The target is a DUF2190 family protein from Eubacteriales.

Target sequence: MNYNQIGDVTATFRTSGNVLVGDLVSLKENSTVQSAAADEEIIGVCVSKNGIYAGVQVRGGVTVACADSALKVGYRQLKAAADNKIALGTAGAYHLVVSVDTAAETAMVLL

Starting antibody Fv, numbered sequentially along each chain: VH: QVQLVQSGAEVAKPGTSVKLSCKASGYTSTDYSDQWVKQRPGQGLEWIGTIDYEDGDTGYAQKFQGKATLTADKSSKTVYMHLSSLASEDSAVYYCARIEYGKPESKIYWGQGTSVTVSS VL: DIVMTQSHLSMSTSLGDPVSITCKASQDILFQLAWYQQKPGQSPRRLIYSARRRDIGVPDRFTGSGAGTDFTFTISSVQAEDLAVYYCQQHLRKLLTFGGGTKLEIK

Co-folded model of the target and the binder:
Amino acid sequence: MNYNQIGDVTATFRTSGNVLVGDLVSLKENSTVQSAAADEEIIGVCVSKNGIYAGVQVRGGVTVACADSALKVGYRQLKAAADNKIALGTAGAYHLVVSVDTAAETAMVLL
Amino acid sequence: QVQLVQSGAEVAKPGTSVKLSCKASGYTSTDYSDQWVKQRPGQGLEWIGTIDYEDGDTGYAQKFQGKATLTADKSSKTVYMHLSSLASEDSAVYYCARIEYGKPESKIYWGQGTSVTVSS
Amino acid sequence: DIVMTQSHLSMSTSLGDPVSITCKASQDILFQLAWYQQKPGQSPRRLIYSARRRDIGVPDRFTGSGAGTDFTFTISSVQAEDLAVYYCQQHLRKLLTFGGGTKLEIK
């Protein structure tokens, strides 16, 4: 089943630093995102860029690289890891992990 | 400025072991991982394994399982690679590289390489 | 294992010309690709990571592009000091793998 594009919500943010399409992003300050550093809360994925503004998907399904081999399906607390990956967190928001591909080390998550 | 200094050249007999080191100078970050790379003369780069400094988590290429063991000494900021049961195919230059996870971007540093020669 | 293939073992170019080196992954690796430069007698140096991000201190003439399985490393204007072997490396999986390398020769 394809979860991409189901219930996607995109909002426009200013960018701080070199945010690229495909980046997991975090909030830096009011209405401003940055590429998520390790341990930061994930608010979405950059899906478009126009100058200093990014379109950020804040709801819906995304396929992301997974740094944590222990990740399983279900509601999990997630954080950013290095190199634009996700990892299990011990605090913060829960995200639904729809599927895990252990061979590819990727996961489909709902934001 | 971070410099990675690797231990000196090794000449060893088949069936023995060597322990290589990789040490940072002038640096104190604790959020890093080290990868180790093998290069035989005239050949390409071959990944051996990686160690995460913070929790000691390691991963190895299948052909190096049982051959290489990575450990870290947190107090000295030194990572060690132990190569066991040396054979002629282990003769190579071995590089360490340290990836520091910083905000918002990572930094990578390379050691100068350590030559290991296994001679019968 | 994810096999990384660089179809050209060597390439010749002239100073000031652009050159592109390709790398193909055996499976989808998203943007999780690095490019390394190794000059004769020297340690490798990472130039690009996450397919498109230049490492600190890497000149603007070096760029990376691609996603999924097909990746390209480009030098916009080749300089004499760019004589080296260039390797791609996937970093999606913990089991990292290098491509076989492409030697850049300057006429």
């Amino acid at each position: 089943m394809n979860y991409n594009q189901i219930g996607d919500v995109t909002a426009t943010f200013r960018t701080s630093g070199n945010v690229l399409v495909g980046d997991l992003v975090s909030l830096k300050e009011n209405s401003t995102v940055q590429s998520a550093a390790a341990d930061e809360e994930i608010i979405g994925v950059c899906v478009s860029k126009n100058g200093i503004y990014a379109g950020v998907q804040v709801r819906g399904g995304v396929t992301v690289a997974c740094a944590d081999s222990a990740l399983k399906v279900g509601y999990r607390q997630l954080k950013a890891a290095a190199d634009n990956k996700i990892a299990l967190g011990t605090a913060g928001a829960y995200h639904l992990v729809v599927s895990v591909d252990t061979a590819a080390e990727t996961a489909m998550v709902l934001l | 400025q971070v410099q990675l200094v690797q231990s000196g050249a090794e000449v060893a007999k088949p069936g023995t072991s060597v322990k290589l080191s990789c040490k940072a100078s002038g640096y104190t970050s604790t959020d890093y991982s080290d990868q180790w790379v093998k290069q035989r003369p005239g050949q390409g780069l071959e990944w051996i394994g990686t160690i995460d400094y913070e929790d000691g988590d390691t991963g190895y290429a299948q052909k190096f399982q049982g051959k290489a063991t990575l450990t870290a000494d947190k107090s000295s900021k030194t990572v060690y690679m132990h190569l066991s049961s040396l054979a002629s195919e282990d003769s190579a230059v071995y590089y360490c590289a340290r990836i520091e996870y910083g905000k918002p971007e990572s930094k990578i540093y390379w050691g100068q390489g350590t030559s290991v020669t296994v001679s019968s | 294992d994810i096999v990384m293939t660089q179809s050209h073992l060597s390439m010749s170019t002239s100073l000031g010309d652009p050159v592109s080196i390709t790398c193909k992954a055996s499976q989808d690796i998203l943007f999780q690709l690095a490019w390394y430069q190794q000059k004769p007698g020297q340690s490798p140096r990472r130039l690009i990571y996450s397919a498109r991000r230049r490492d600190i201190g890497v000149p603007d003439r070096f760029t990376g592009s691609g996603a999924g399985t097909d990746f390209t490393f480009t030098i916009s204007s080749v300089q004499a000091e760019d004589l080296a072997v260039y390797y791609c490396q996937q970093h999606l999986r913990k089991l990292l793998t290098f491509g076989g390398g492409t030697k850049l020769e300057i006429k």

All structures and outcomes below are computed rather than measured, and real binding may differ.

Our model suggests that light-chain L30P + Y49F greatly hinders recognition of the target. In the starting design, which is the first reference, L30 of CDR-L1 rests against target V64 and A65, while framework Y49 makes no consistent contact. The mutant cannot be placed reliably on the target. Proline shortens the hydrophobic side chain and constrains the loop, a plausible cause, although Y49F may contribute.

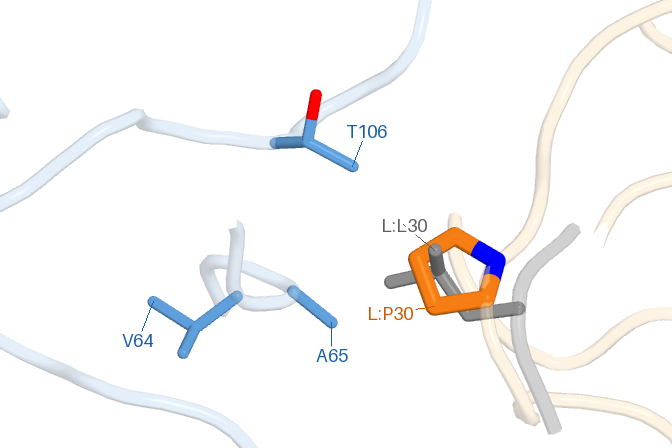
Light-chain L30P near target V64, A65 and T106, with the old side chain gray, the new one orange and target residues blue. In every panel, a dashed line is a polar contact in that particular model; some don't hold up in repeat predictions, and the text doesn't count them.

Carrying light-chain R93Y, the binder is predicted to attach much less firmly. R93 of CDR-L3 lies against target E105, forms a salt bridge with it and hydrogen-bonds to the backbone of target A103. With tyrosine, the binding mode becomes uncertain. A neutral ring cannot pair with the glutamate as arginine does, which probably accounts for the loss.

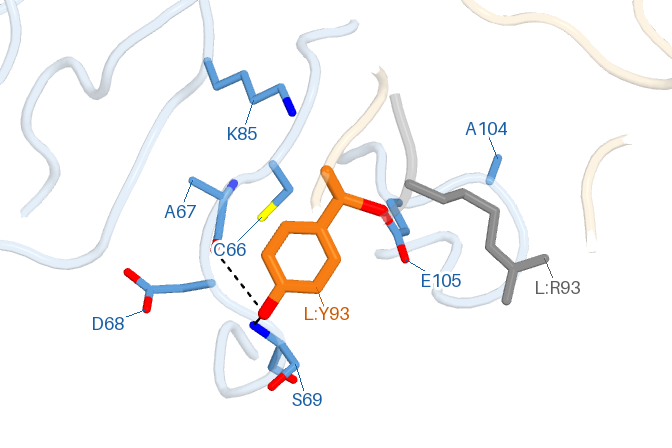
Light-chain R93Y with target K85, A104, E105 and nearby residues.

Light-chain F31A is evaluated next, and the computed effect on binding is unfavorable. F31 of CDR-L1 covers target G22, where the absence of a side chain lets a flat ring approach the backbone. Alanine is presumably too small to cover this patch, and no dependable complex is obtained.

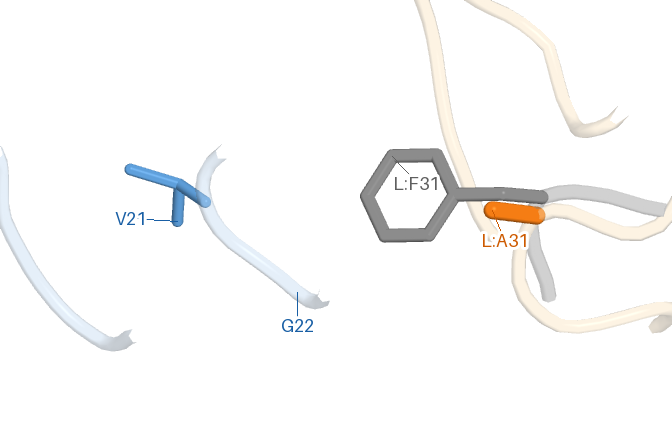
Light-chain F31A beside target V21 and G22.

Here light-chain L30F + L92Y is examined, and predicted binding is sharply diminished. Both leucines touch target A65; L30 also meets target V64, while L92 meets target T106 and makes a backbone hydrogen bond to target K85. The mutant has no well-defined position. Two aromatic rings may crowd a surface that accommodates leucines, but their effects cannot be separated.

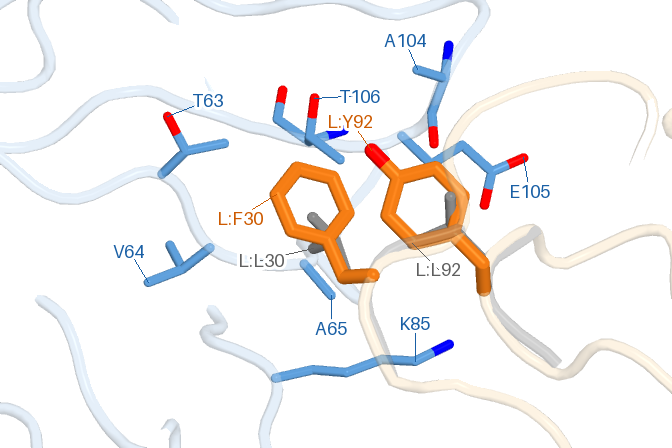
Light-chain L30F + L92Y laid onto the earlier design's pose, with target V64, A65, K85 and T106 among the residues drawn.

Relative to the reference, light-chain L30R + R52S gives far weaker modelled binding. The first replacement puts a charge where leucine meets target V64 and A65. The second shortens a CDR-L2 arginine that lies along target L20 and hydrogen-bonds to the backbone of target V21. Either change could explain why no reliable complex emerges.

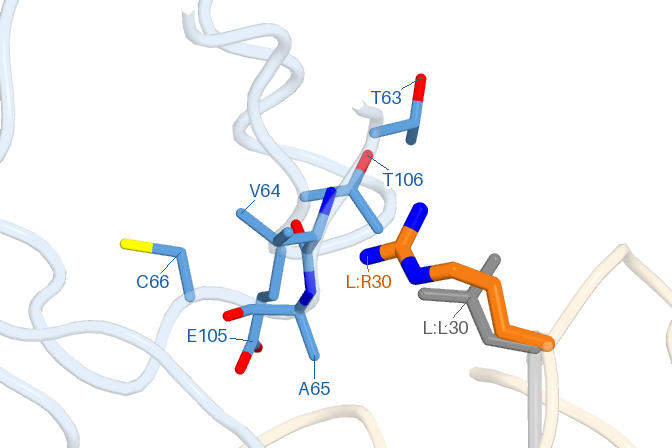
Light-chain L30R laid onto the earlier design's pose, near target T63, V64, A65 and T106.

The next mutant is heavy-chain P104R + light-chain L92I, and the predicted verdict is stabilizing for binding. P104 of CDR-H3 has no persistent contact, whereas R104 lies against target A37, hydrogen-bonds to target Q34 and the backbone of target S35, and forms a salt bridge with target E40. Light-chain I92 keeps the contacts with target A65 and K85 but not T106, and heavy-chain K103 leaves target A37. The arginine's reach is an attractive explanation, though neither replacement is tested alone. Both enter the reference.

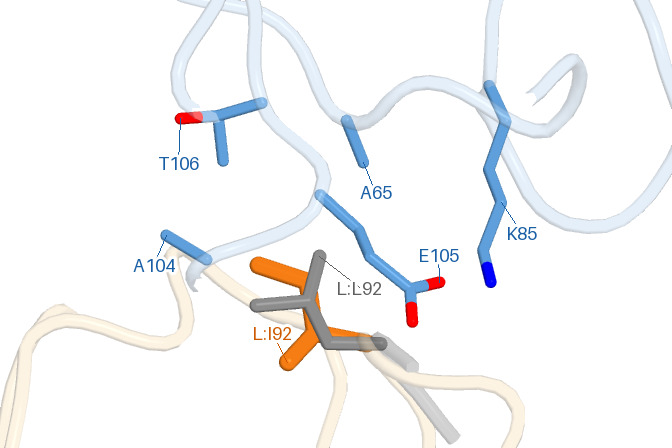
Light-chain L92I with target A65, K85, A104, E105 and T106.

The model suggests that light-chain L30Y + H91Y severely impairs recognition. In the reference, L30 contacts target V64 and A65, and H91 hydrogen-bonds through its backbone to target K85. Tyrosine could in principle keep that backbone bond, so added bulk at either position may be why the mutant's placement is unresolved.

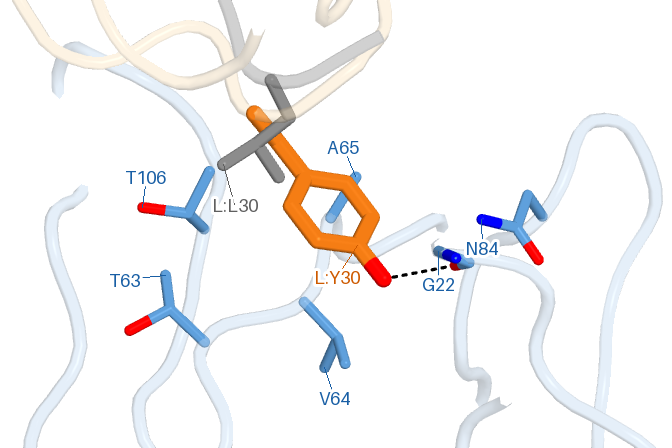
Light-chain L30Y among target residues including G22, T63, V64 and A65.

With light-chain R52I + R53S, the binder is expected to hold the target far less firmly. These arginines flank target L20 and hydrogen-bond to the target backbone, R52 at V21 and R53 at N18; R53 also forms a salt bridge with target D23. The shorter, neutral replacements offer neither the reach nor the charge, which probably explains the lack of a credible binding mode.

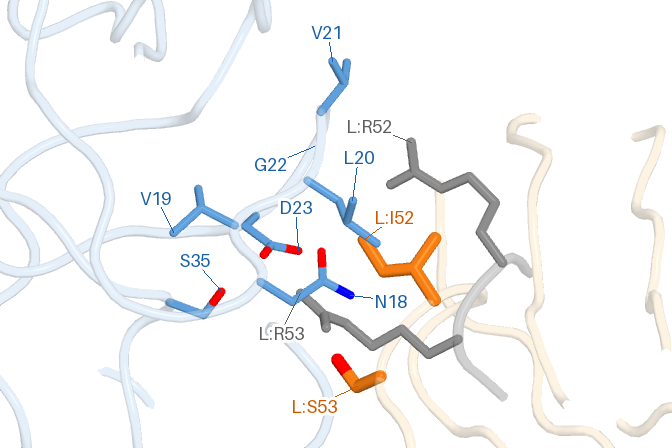
Light-chain R52I + R53S beside target N18 to D23 and S35.

For heavy-chain S106K + light-chain F31M, the computed assessment is strongly unfavorable. S106 only grazes target D83, while K106 contacts target A82 and D83 and forms a salt bridge with the latter. Meanwhile, M31 merely brushes target V21 and G22 in place of the ring's contact with G22, and light-chain R52 loses its hold on target L20 and V21. These losses may outweigh the new ion pair, whose own value remains unknown.

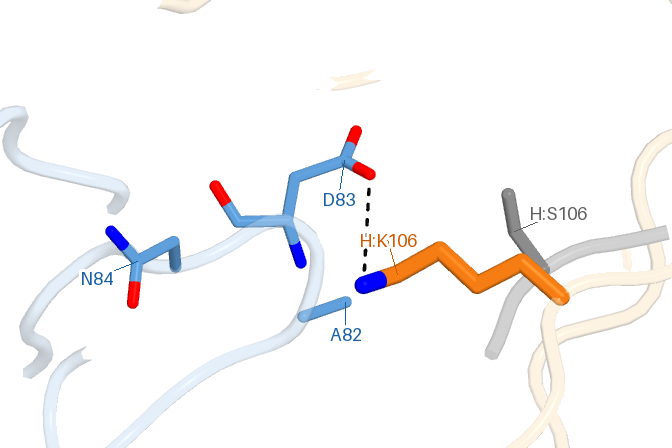
Heavy-chain S106K near target A82, D83 and N84.

When light-chain F31I + R52F is introduced, predicted binding is diminished. I31 still lies against target G22, and light-chain L30 gains a contact with target T63. F52, however, makes only glancing contact with target L20 and V21, and its ring cannot donate arginine's hydrogen bond. This points toward position 52, without showing that isoleucine is harmless at 31.

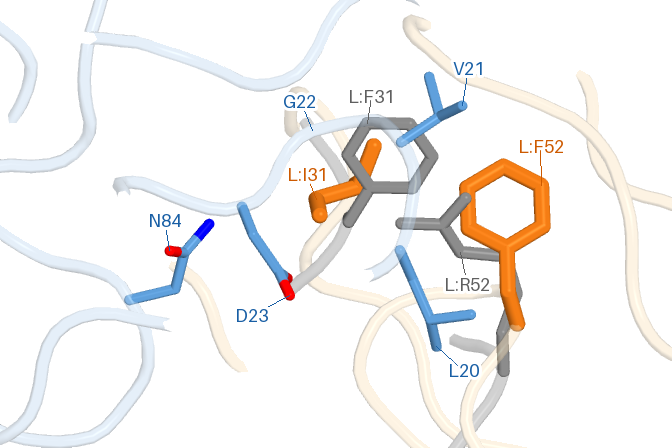
Light-chain F31I + R52F with target L20 to D23 and N84.

Compared with the reference, heavy-chain E105Y gives much stronger modelled binding. The glutamate has no stable contact, and the tyrosine only skims target S35, A82 and D83. Hydrogen bonds are even lost, from heavy-chain R104 to target Q34 and from the backbone of light-chain K94 to target E105. The contacts do not explain so large a gain, although removing a negative charge near target D83 may help. E105Y is carried forward.

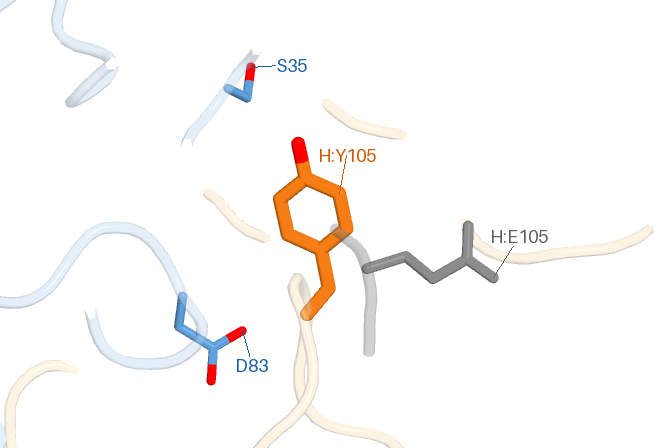
Heavy-chain E105Y near target S35 and D83.

The replacement light-chain R53K is predicted to be strongly destabilizing for binding. Lysine retains the contact with target L20 and the salt bridge with target D23, but loses the hydrogen bonds to target S35 and the backbone of target N18. A new salt bridge from light-chain R52 to target D23 and a restored hydrogen bond from heavy-chain R104 to target Q34 do not compensate. Charge alone appears insufficient: arginine's broad guanidinium group can engage several partners at once.

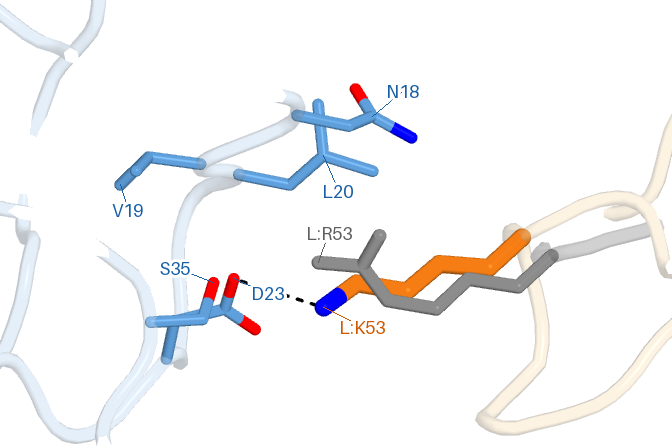
Light-chain R53K with target N18, V19, L20, D23 and S35.

Our model suggests that light-chain L96R leaves recognition about the same. L96 of CDR-L3 makes no regular contact, and arginine brings a like charge near target K85. Elsewhere, light-chain I92 gains contact with target T106 and light-chain K94 recovers its backbone hydrogen bond to target E105. These effects may offset one another, and the reference is unchanged.

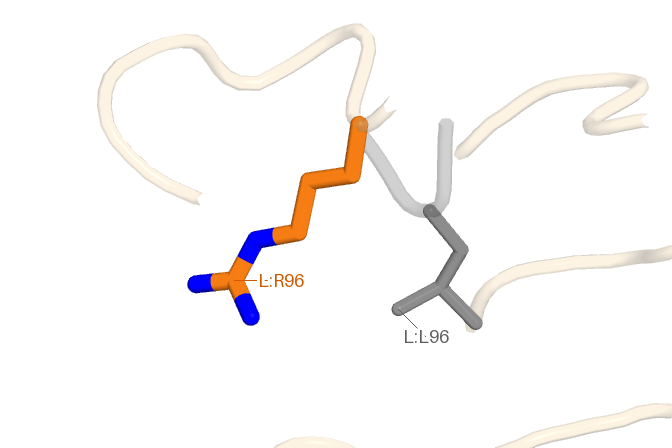
Light-chain L96R, with no target residue close enough to be drawn.

Carrying light-chain L30W + R53L, the binder is expected to attach much less firmly. Tryptophan is considerably bulkier than the leucine against target V64 and A65. Leucine at 53 might still meet target L20, but cannot reproduce the polar bonds to target N18, D23 and S35. No trustworthy complex results, and given the result for R53K, losing the arginine could be sufficient.

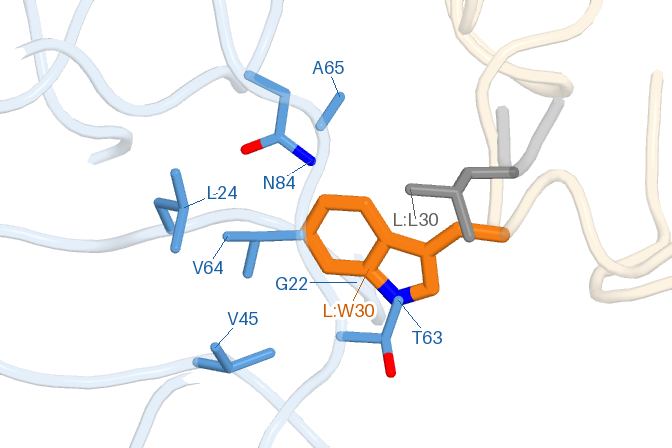
Light-chain L30W among target residues including G22, L24, T63, V64 and A65.

Heavy-chain K107I + light-chain L96R is evaluated, and the predicted effect on binding is favorable. Neither position contacts the target consistently, before or after. Light-chain I92 and K94 gain the same contacts with target T106 and E105 as with L96R alone, so these do not explain the improvement. Since L96R alone is roughly neutral, K107I or the combination seems responsible, perhaps through the conformation of CDR-H3. Both replacements join the reference.

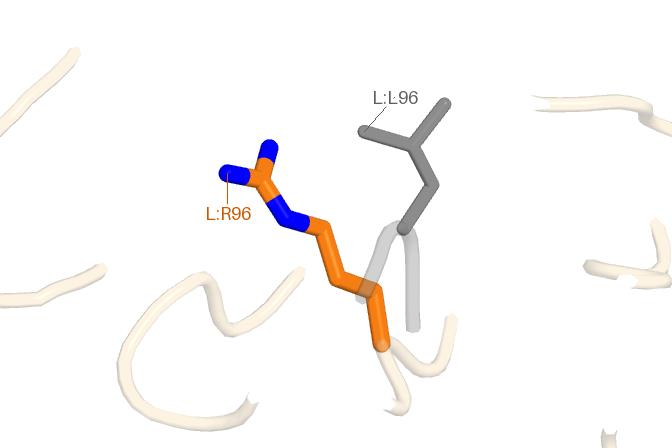
Light-chain L96R with the old binder laid onto the new pose and no target residue near enough to be drawn.

Here light-chain Q32T + K94Y is examined, and computed binding falls steeply. Q32 lies against target A65 and K85 and hydrogen-bonds to the backbone of target D83, whereas the shorter threonine scarcely reaches A65. Y94 only brushes target E105, without the backbone hydrogen bond made by K94. Light-chain H91 and I92 also lose contacts with target K85 and A65, respectively, and heavy-chain R104 with target S35. Together with new contacts at light-chain L30 and I92, this suggests a shifted, poorer fit, attributable to either replacement.

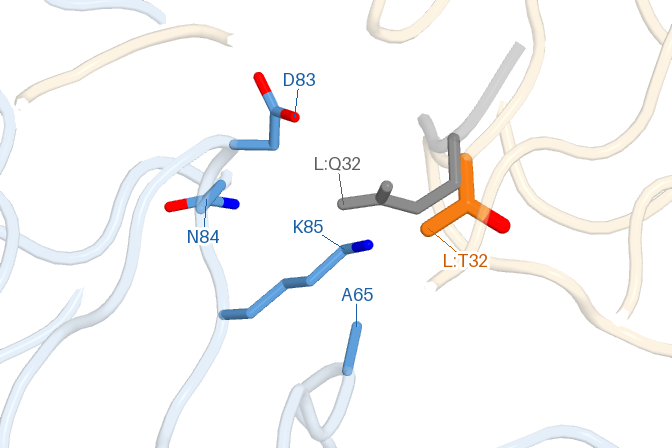
Light-chain Q32T with target A65, D83, N84 and K85.

Against the reference, light-chain S50P shows far weaker predicted binding. The CDR-L2 serine has no lasting contact, while proline presses against target D83. Light-chain I92 loses its contacts with target A65 and K85, and light-chain R93 its salt bridge with target E105. Gains between heavy-chain R104 and target E40, and between light-chain L30 and target T63 and T106, do not make up for this. Proline may alter the loop or tilt the binder enough to loosen CDR-L3.

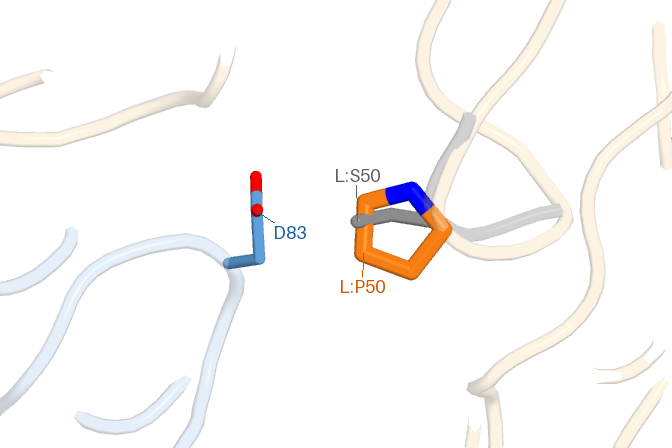
Light-chain S50P beside target D83.

For light-chain R53F + I92W, the modelled verdict is strongly destabilizing for binding. Phenylalanine cannot make the polar bonds of R53 to target N18, D23 and S35, and tryptophan adds bulk where I92 fits against target A65 and T106. The complex is poorly defined, in line with earlier mutants that replace R53 or put a ring at 92.

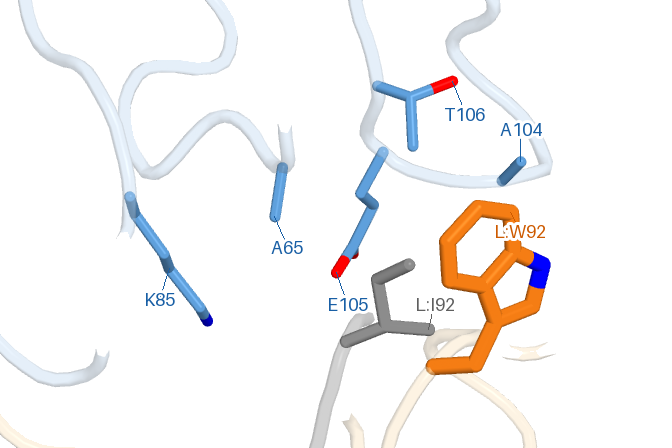
Light-chain I92W with target A65, K85, A104, E105 and T106.

The best design combines heavy-chain P104R + E105Y + K107I with light-chain L92I + L96R. Its interface is modelled with confidence, and its predicted binding is far better than that of the starting design.

Final sequence: VH: QVQLVQSGAEVAKPGTSVKLSCKASGYTSTDYSDQWVKQRPGQGLEWIGTIDYEDGDTGYAQKFQGKATLTADKSSKTVYMHLSSLASEDSAVYYCARIEYGKRYSIIYWGQGTSVTVSS VL: DIVMTQSHLSMSTSLGDPVSITCKASQDILFQLAWYQQKPGQSPRRLIYSARRRDIGVPDRFTGSGAGTDFTFTISSVQAEDLAVYYCQQHIRKLRTFGGGTKLEIK

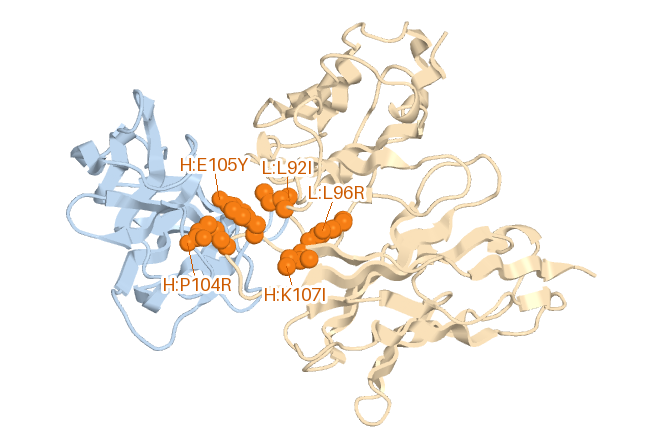
The whole final complex, with the target pale blue, the binder pale orange and side chains that differ from the start as orange spheres.

Against this target, the predictions favor preserving the light-chain contacts that carry most of the interface. Arginine is preferred at light-chain 53, facing target N18, L20, D23 and S35, where even lysine fares badly, and at 93, facing target A103 and E105. Light-chain F31 suits the exposed backbone at target G22. Evidence from paired replacements also supports keeping light-chain R52 at target L20 and V21, Q32 at target A65, D83 and K85, and medium-sized aliphatic side chains at 30 and 92 around target V64, A65 and T106. Light-chain 91, 92 and 94 contribute backbone hydrogen bonds to target K85 and E105, so the shape of CDR-L3 probably matters too.

CDR-H3 appears to offer the most room for change. The predictions favor tyrosine over glutamate at heavy-chain 105 and, as parts of pairs, arginine at 104 and isoleucine at 107. In the final model, heavy-chain R104 engages target S35, A37 and D83, while heavy-chain K103 and S106 hydrogen-bond to target A38 and D83. The predictions argue against proline at light-chain 50, against shrinking F31 to alanine and, less conclusively, against aromatic rings at light-chain 30 or 92. They also caution against accepting a new salt bridge when established contacts are lost with it.